Nanobody variants against a bacterial dihydrofolate reductase

The target is a bacterial dihydrofolate reductase, the enzyme that reduces dihydrofolate to tetrahydrofolate. The site spans several helices, the strands beside them and the connecting loops. The binder is a nanobody (VHH) that reaches it mainly through CDR2 and CDR3.

Target sequence: MISIVAAMDPNCLIGRNHSMPWSCPADLAHFRQLTLHHHLLMGRRTYEHLPKPLDQRVLHIASRTPLQDSHIQSCTDADALLQEWKVKEETLYVCGGAMIYACALPYADELWITEIEQTYEEDTWFPAFDKGAFLVVSKEQKEGCIVIHYRKR

Starting binder sequence: EVQLVESGGGLVQPGGSLTLSCAASGFTFSDTDLAWYRQAPGKKRELVAGIDADGWLLYADSVKGRFTISRDNAKNSVYLQMNSLRAEDTAVYYCAALFISRRKIILYIYWGQGTLVTVSS

Co-folded model of the target and the binder:
């Protein structure tokens, strides 16, 4: 089962420009509670910029070349990993960055999306996922944001 | 303002090659993940190839070994070298910039206008 979590990818790691907000509203306690004792997939840049080590999880780190790090499992083919886990009952949590999310979206069974309650001018932007293909399971109000749980219809 | 302008599409015979180019502006190119998508008639737009800011590469299974994505940060450009083209590669190809919006903390894709690739005898 593939579950996308948008709570751990700070905007500061991905293609920022002067017109985009600079904020990382992720709820680390929510993320830890959700992902504890599970398998995670993330990109190398996201892993290297984590505010602190993630304990009690199995980390698959996507990189161009194999990584020499005893604390993680190196992944050079994220699509193959996603296909393997798509058919399992166990959950692989996908934790960014932008290209890892784009790769995982076709496989996603669930989405955990943090929404910031501020309005931005994004008239040329489109959401990367089809909300009509998903059901809202829950919404949880956090300080300055809402965490929305989506499940594939 | 984000702008992505594709070029290099055209008509090519099966087994032929094309190079697509995309000129980008309006954002910090070297920090941005870039991708090529395609949309064949009657099908959904699909990811073809991606390249992140660190040079990590991703390819769809259908194009592995035939297509190569690359970037030139000095020219703010991303390229798709397409070799061994087949009829099923016929599509409009879109250059894309991949962003995470602070407002919704979700992936946004900013597309160009597209360039048509036709593979036909």
């Amino acid at each position: 089962m593939i579950s996308i979590v948008a709570a751990m990818d700070p905007n500061c790691l991905i293609g920022r420009n002067h017109s985009m907000p600079w904020s990382c509203p992720a709820d680390l306690a929510h993320f830890r509670q959700l992902t504890l004792h599970h398998h995670l997939l993330m990109g190398r840049r996201t892993y290297e910029h984590l505010p602190k080590p993630l304990d009690q999880r199995v980390l698959h780190i996507a990189s161009r070349t194999p990584l020499q790090d005893s604390h993680i499992q190196s992944c050079t083919d994220a699509d193959a990993l996603l296909q393997e886990w798509k058919v399992k009952e166990e959950t692989l949590y996908v934790c960014g960055g932008a290209m890892i999310y784009a790769c995982a979206l076709p496989y996603a069974d669930e989405l955990w999306i943090t929404e910031i309650e501020q309005t931005y001018e994004e008239d040329t932007w489109f959401p990367a996922f089809d909300k009509g293909a998903f059901l809202v399971v829950s919404k949880e109000q956090k300080e300055g944001c809402i965490v929305i749980h989506y499940r594939k219809r | 303002e984000v702008q992505l302008v594709e070029s290099g599409g055209g008509l090519v015979q099966p087994g032929g090659s094309l190079t697509l180019s995309c000129a980008a502006s309006g954002f910090t190119f070297s920090d941005t993940d870039l991708a090529w998508y395609r949309q064949a008639p009657g099908k959904k737009r699909e990811l073809v190839a991606g390249i992140d800011a660190d040079g990590w590469l991703l390819y769809a299974d259908s194009v592995k070994g035939r297509f190569t994505i690359s970037r030139d940060n000095a020219k703010n450009s991303v390229y798709l070298q397409m070799n061994s083209l087949r009829a099923e590669d016929t599509a409009v190809y879109y250059c894309a910039a991949l962003f995470i919006s602070r407002r919704k903390i979700i992936l946004y894709i900013y597309w160009g206008q597209g360039t048509l690739v036709t593979v036909s005898s």

All structures and binding changes here are computed predictions, not laboratory measurements. Residues are numbered sequentially along each chain, with no antibody numbering scheme. Each trial is made on and compared with the parent, meaning the best design up to that point.

Trial 1 is L98→F in CDR3, where the leucine rests against A98 and M99 on a target helix. The short version for L98→F: likely worse binding. The variant has no reliably predicted pose, so the phenylalanine's contacts are unknown. A rigid ring may fit this spot less well than leucine does.

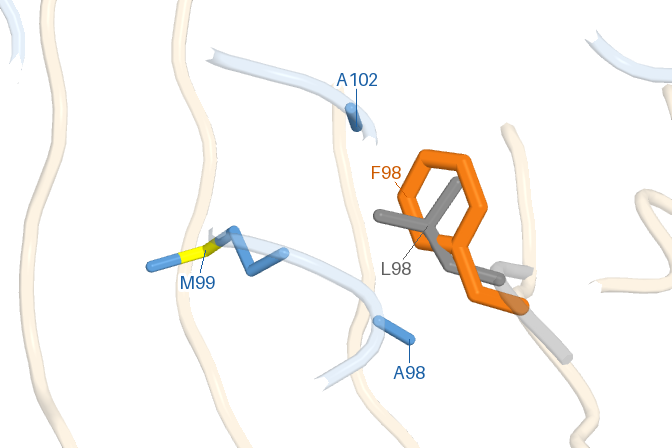
L98→F placed on the parent's pose near target A98, M99 and A102, with the old side chain gray, the new one orange and target residues blue. Each close-up shows one of several predicted models, with close polar atoms joined by dashes; only those that persist from model to model count as bonds in the text.

Trial 2 is D52→W in CDR2, replacing an aspartate that lies against target M99. If D52→W is made, the binder is predicted to bind far worse. The complex cannot be modelled with confidence. Plausibly there is too little room beside target M99 for an indole.

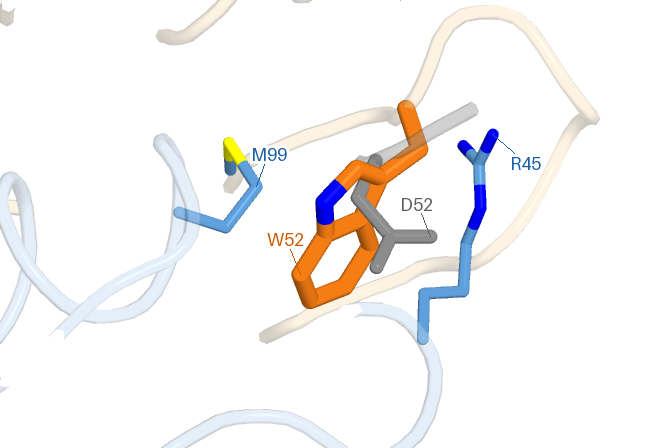
D52→W with target R45 and M99.

Trial 3 is W56→Y, also in CDR2. The tryptophan contacts target A62, S63, R64, A78, M99 and I100, and hydrogen bonds to the backbone of S63. With W56→Y, the binder's modelled hold on the target tightens greatly, and this variant becomes the parent. The tyrosine sits against target A62, S63, T76, A78 and M99, and its hydrogen bonds go to the backbone of T76, D77 and A78. The likely reason is that the smaller ring keeps much of the packing while its hydroxyl, which can both donate and accept hydrogen bonds, reaches main chain where a target loop enters a helix.

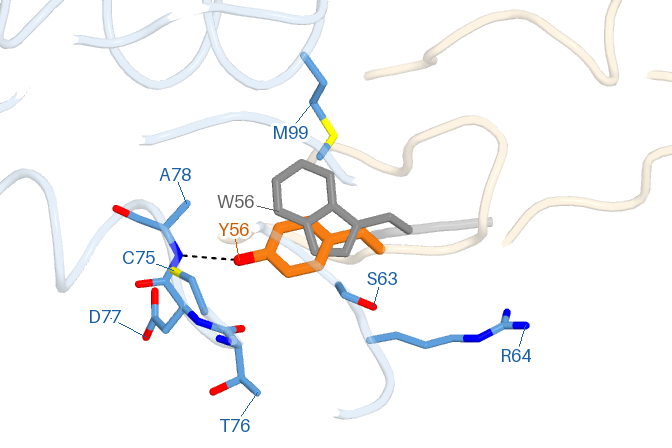
W56→Y with target S63, R64, C75 through A78, and M99.

Trial 4 is Y108→E in CDR3, where the tyrosine lies along target loop residues W125, F126 and P127. Once Y108→E is introduced, the predicted interaction strengthens, and the substitution is carried forward. The glutamate only grazes target P127. Elsewhere, binder Y56 gains target R64, and binder I106 and L107 gain target F126, while binder I105 leaves target A6 and binder L107 leaves target A128. The glutamate's own contacts do not explain the gain, but removing the ring may let CDR3 settle more favorably.

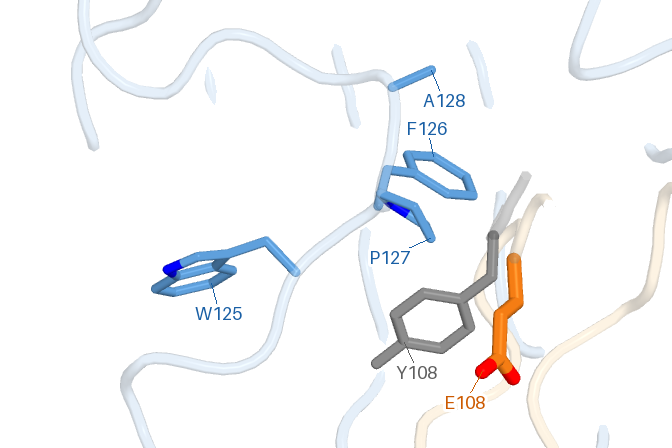
Y108→E with target W125, F126, P127 and A128.

Trial 5 is L98→S, returning to the leucine that covers target A98 and M99. If L98→S is tested, it is expected to come out far behind the parent. No dependable pose emerges. Since phenylalanine also falls short here, the position seems to need a medium-sized aliphatic side chain, with serine too small and polar to cover the patch.

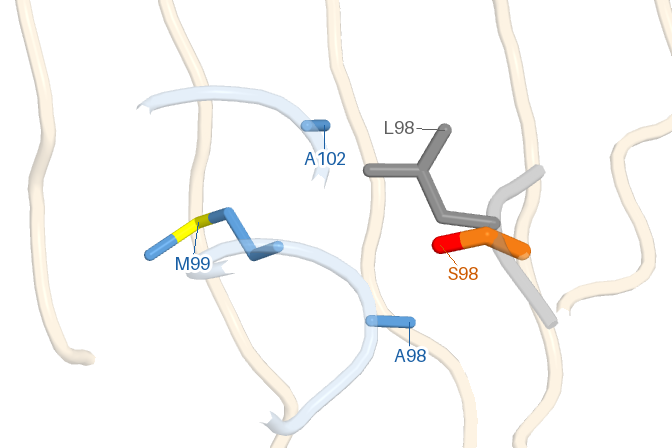
L98→S placed on the parent's pose, with target A98, M99 and A102.

Trial 6 is G55→D, at a CDR2 glycine in marginal contact with target R64. The prediction for the binder is that G55→D makes it bind about the same, so the parent stays. The aspartate also only skims target R64, which may be why the opposite charges bring no benefit. New contacts from binder I100, R102 and I105 to target L13, I14 and A6, respectively, make no evident difference.

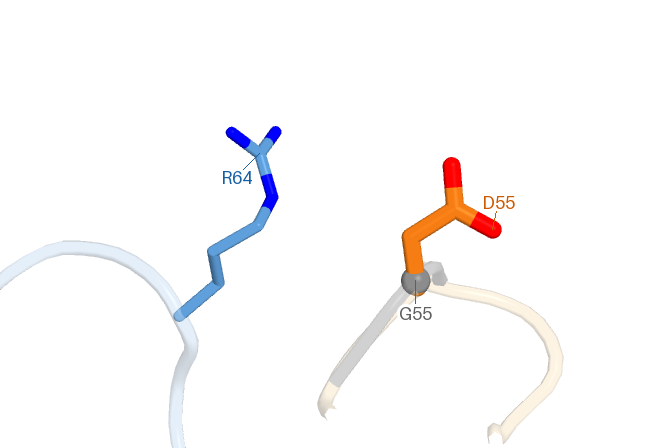
G55→D with target R64.

Trial 7 is K104→S in CDR3, where the parent's lysine leans on target T119 and T124. The short version for K104→S: likely no change in binding. The serine lightly brushes target A6, I113, T114 and E115. Binder I105 picks up target A6 and M8, and binder L107 trades target F126 for A128. Neither the lysine's length nor its charge appears essential.

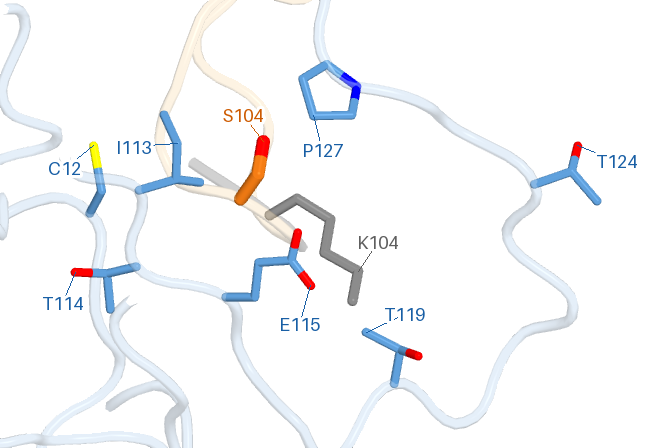
K104→S with target I113, T114, E115, T119 and T124.

Trial 8 is D52→L/I105→M. In the parent, the aspartate touches target M99, and the CDR3 isoleucine has no consistent target partner. If D52→L/I105→M is made, the binder is expected to bind much worse. The leucine still meets target M99, and the methionine reaches target A7. Binder A35 and L47 also come against target M99 while binder Y56 loses it, and binder L57 gains target R64. The hydrogen bond from binder D61 to target Q83 disappears, as does the contact of binder I106 with target F126. Given the result for D52→W, disturbed packing around target M99 is a reasonable suspicion, but this trial cannot separate the two substitutions.

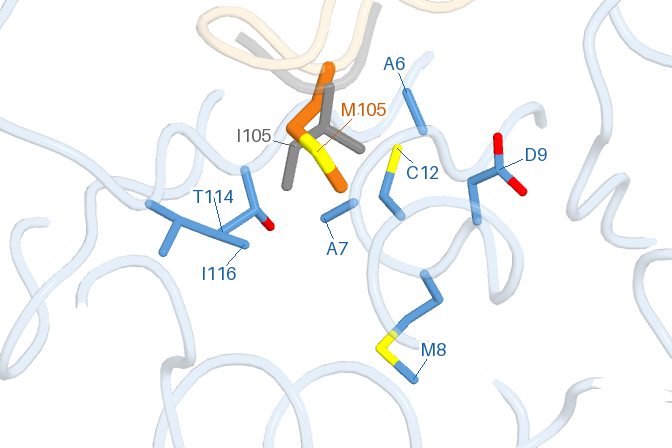
I105→M with target A6 through D9, T114 and I116.

Trial 9 is D54→E, at a CDR2 aspartate that forms a salt bridge with target R45. With D54→E, the computed hold on the target is essentially unchanged. The glutamate keeps the salt bridge, and binder K104 adds a contact with target Y120. The flexible arginine can probably accommodate either length of acid.

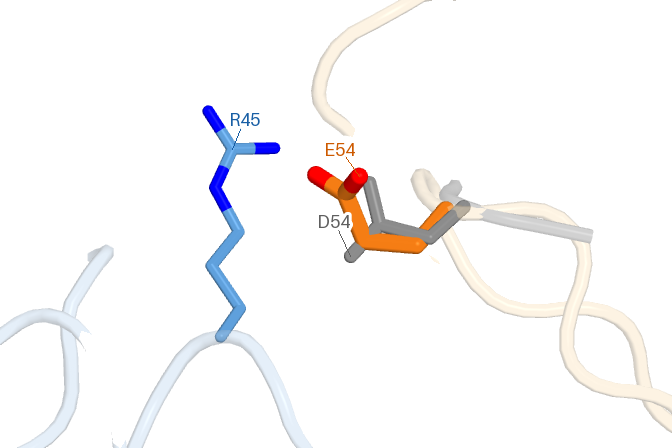
D54→E with target R45.

Trial 10 is G50→E, at a CDR2 glycine that just reaches target M99. Once G50→E is introduced, the predicted interaction weakens sharply. The pose is too uncertain to read contacts from. A likely explanation is that glutamate forces both bulk and charge into a tight space beside the nonpolar methionine.

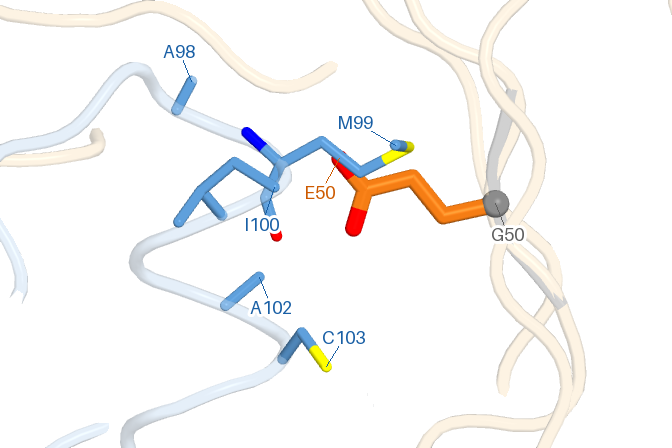
G50→E placed on the parent's pose, with target A98, M99, I100, A102 and C103.

Trial 11 is E108→W, replacing the glutamate that grazes target P127. If E108→W is tested, it is predicted to come out behind the parent. The tryptophan makes only faint contact with target F126, and binder L107 regains target A128. Both tyrosine and tryptophan rank below glutamate, which suggests that a large aromatic ring suits this position poorly, though the contacts do not show why.

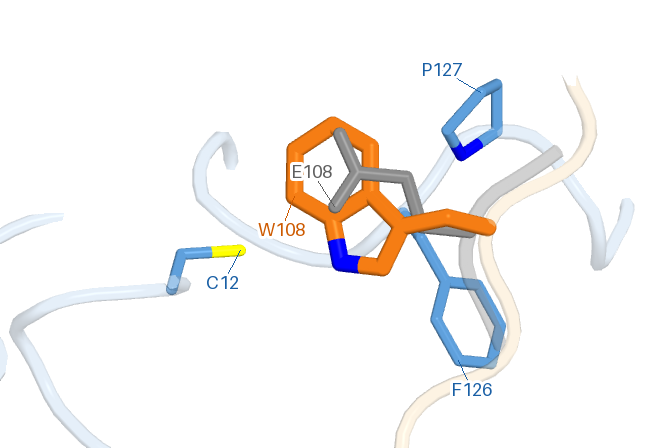
E108→W with target C12, F126 and P127.

Trial 12 is S101→R/I106→N, both in CDR3. The serine has no lasting target contact, and the isoleucine rests on target F126. As modelled, S101→R/I106→N makes the binder bind much as before. The arginine brushes target W125, the asparagine brushes target I113, and binder D61 loses its hydrogen bond to target Q83. Unless the two substitutions offset each other, the isoleucine's packing seems to contribute little in this parent.

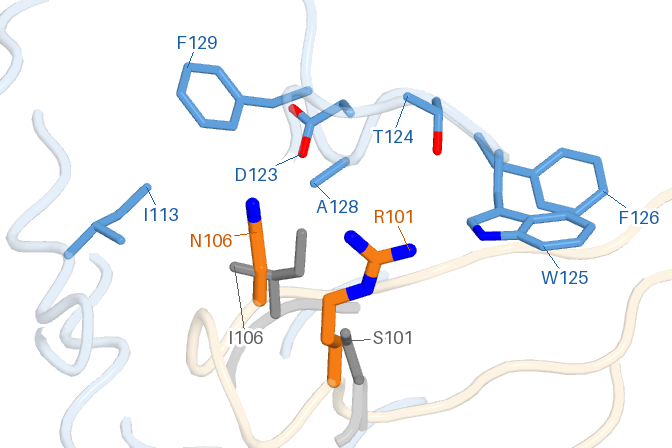
S101→R/I106→N with target I113, W125, F126 and F129.

Trial 13 is R103→Y, at a CDR3 arginine whose backbone hydrogen bonds to target T119. The short version for R103→Y: no real change in predicted binding. The tyrosine lies against target E117. Binder I105 gains target A6 and binder L107 gains target A128, while binder I106 and L107 both leave target F126. This looks like an exchange of contacts of similar worth.

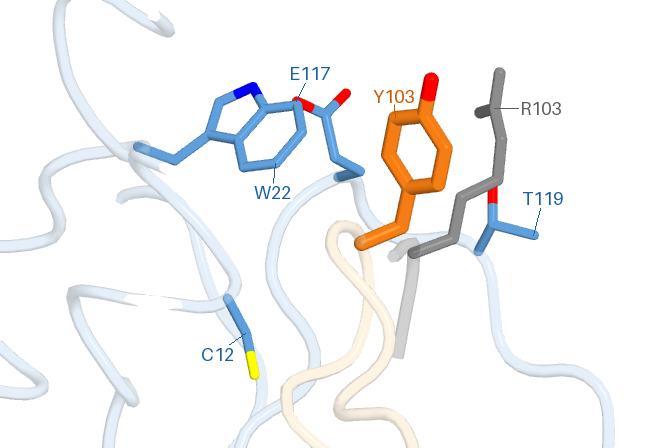
R103→Y with target C12, W22, E117 and T119.

Trial 14 is K104→T/I106→F. The lysine contacts target T119 and T124, and the isoleucine contacts target F126. If K104→T/I106→F is made, the binder is predicted to bind better, and both substitutions pass into the parent. The threonine sits against target I113 and W125. The phenylalanine nestles among target I4, A6, Y101, L105, I113 and F129, a largely hydrophobic cluster drawn from strands, a helix and a loop. Binder R103 gains a backbone-to-backbone hydrogen bond with target I116, and binder L107 moves from target F126 to A128. Burial of the ring and main-chain pairing with the target strand could both help, but neither substitution is tried alone, so the credit belongs to the pair.

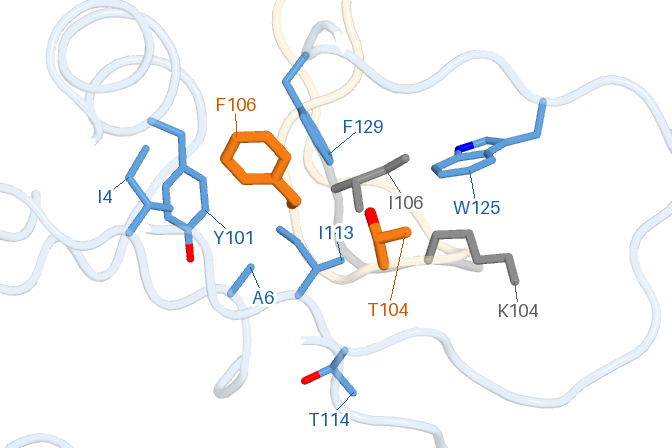
K104→T/I106→F with target I4, A6, Y101, I113, W125 and F129.

Trial 15 is G55→D/I105→G. In the new parent, the glycine's backbone hydrogen bonds to target R64, and the isoleucine touches target D9, T114 and I116. With G55→D/I105→G, the modelled hold stays about the same. The aspartate makes slight contact with target R64, and the new glycine skims target A6, A7, M8, C12 and Y101. Binder T104 gains target E115, binder I109 gains target A128, and binder F106 swaps target L105 for L111. Binder Y56 loses hydrogen bonds to the backbone of target C75 and D77. Since G55→D alone is neutral in an earlier parent, the isoleucine side chain is probably dispensable.

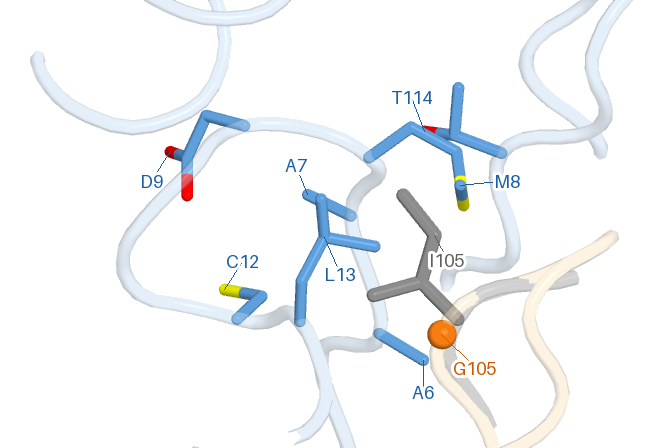
I105→G with target A6 through D9, C12 and T114.

Trial 16 is G55→E, at the same glycine with its backbone hydrogen bond to target R64. Once G55→E is introduced, the computed interaction persists at about the same strength. The glutamate forms a salt bridge with target R64, and binder R102 gains target Y120. An ion pair often repays little more than the cost of shedding water and fixing two flexible side chains, which may be the case here.

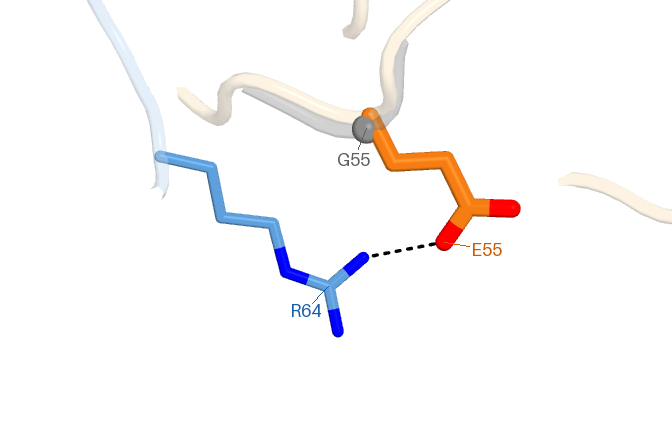
G55→E with target R64.

Trial 17 is I105→R, replacing the isoleucine that meets target D9, T114 and I116. If I105→R is tested, it is expected to come out level with the parent. The arginine keeps only the contact with target D9. Binder I109 gains target A128, and binder Y56 loses its hydrogen bonds to target C75 and D77. With both glycine and arginine tolerated, the side chain at binder position 105 appears to matter little.

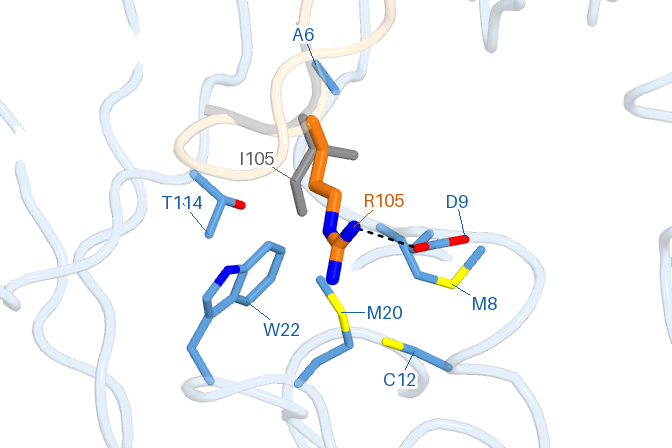
I105→R with target A6, M8, D9 and T114.

The best design overall is the variant from trial 14, which carries W56→Y/K104→T/I106→F/Y108→E. It is predicted to bind far better than the starting binder, and its interface is modelled with confidence.

Final binder sequence: EVQLVESGGGLVQPGGSLTLSCAASGFTFSDTDLAWYRQAPGKKRELVAGIDADGYLLYADSVKGRFTISRDNAKNSVYLQMNSLRAEDTAVYYCAALFISRRTIFLEIYWGQGTLVTVSS

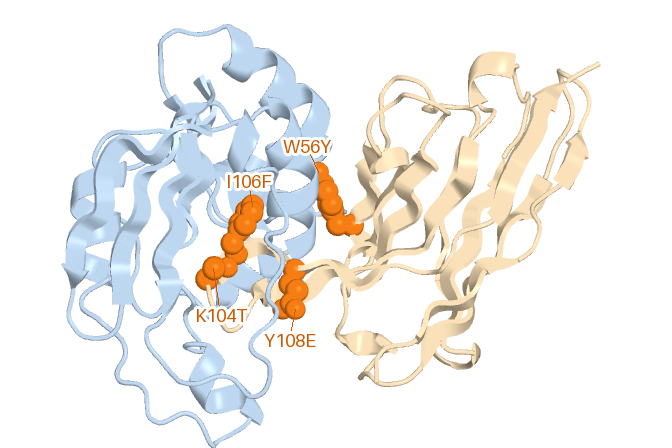
The whole final complex, with the target pale blue, the binder pale orange and the side chains that differ from the start as orange spheres.

The predictions favor a binder that fits closely around target A98 and M99, with leucine at binder position 98, glycine at 50 and aspartate at 52. They favor tyrosine at binder position 56, where its hydroxyl can reach the backbone of target T76 through A78. In CDR3 they favor threonine at 104 together with phenylalanine at 106, whose ring enters the hydrophobic cluster around target I113 and F129, and they prefer glutamate at binder position 108.

The things to avoid in the binder are a ring or a small polar side chain at 98, glutamate at 50, tryptophan and possibly other hydrophobic replacements at 52, and a large aromatic at 108. Binder positions 54, 55, 101, 103 and 105 appear more permissive, but no substitution tried there improves predicted binding, even one that adds a salt bridge.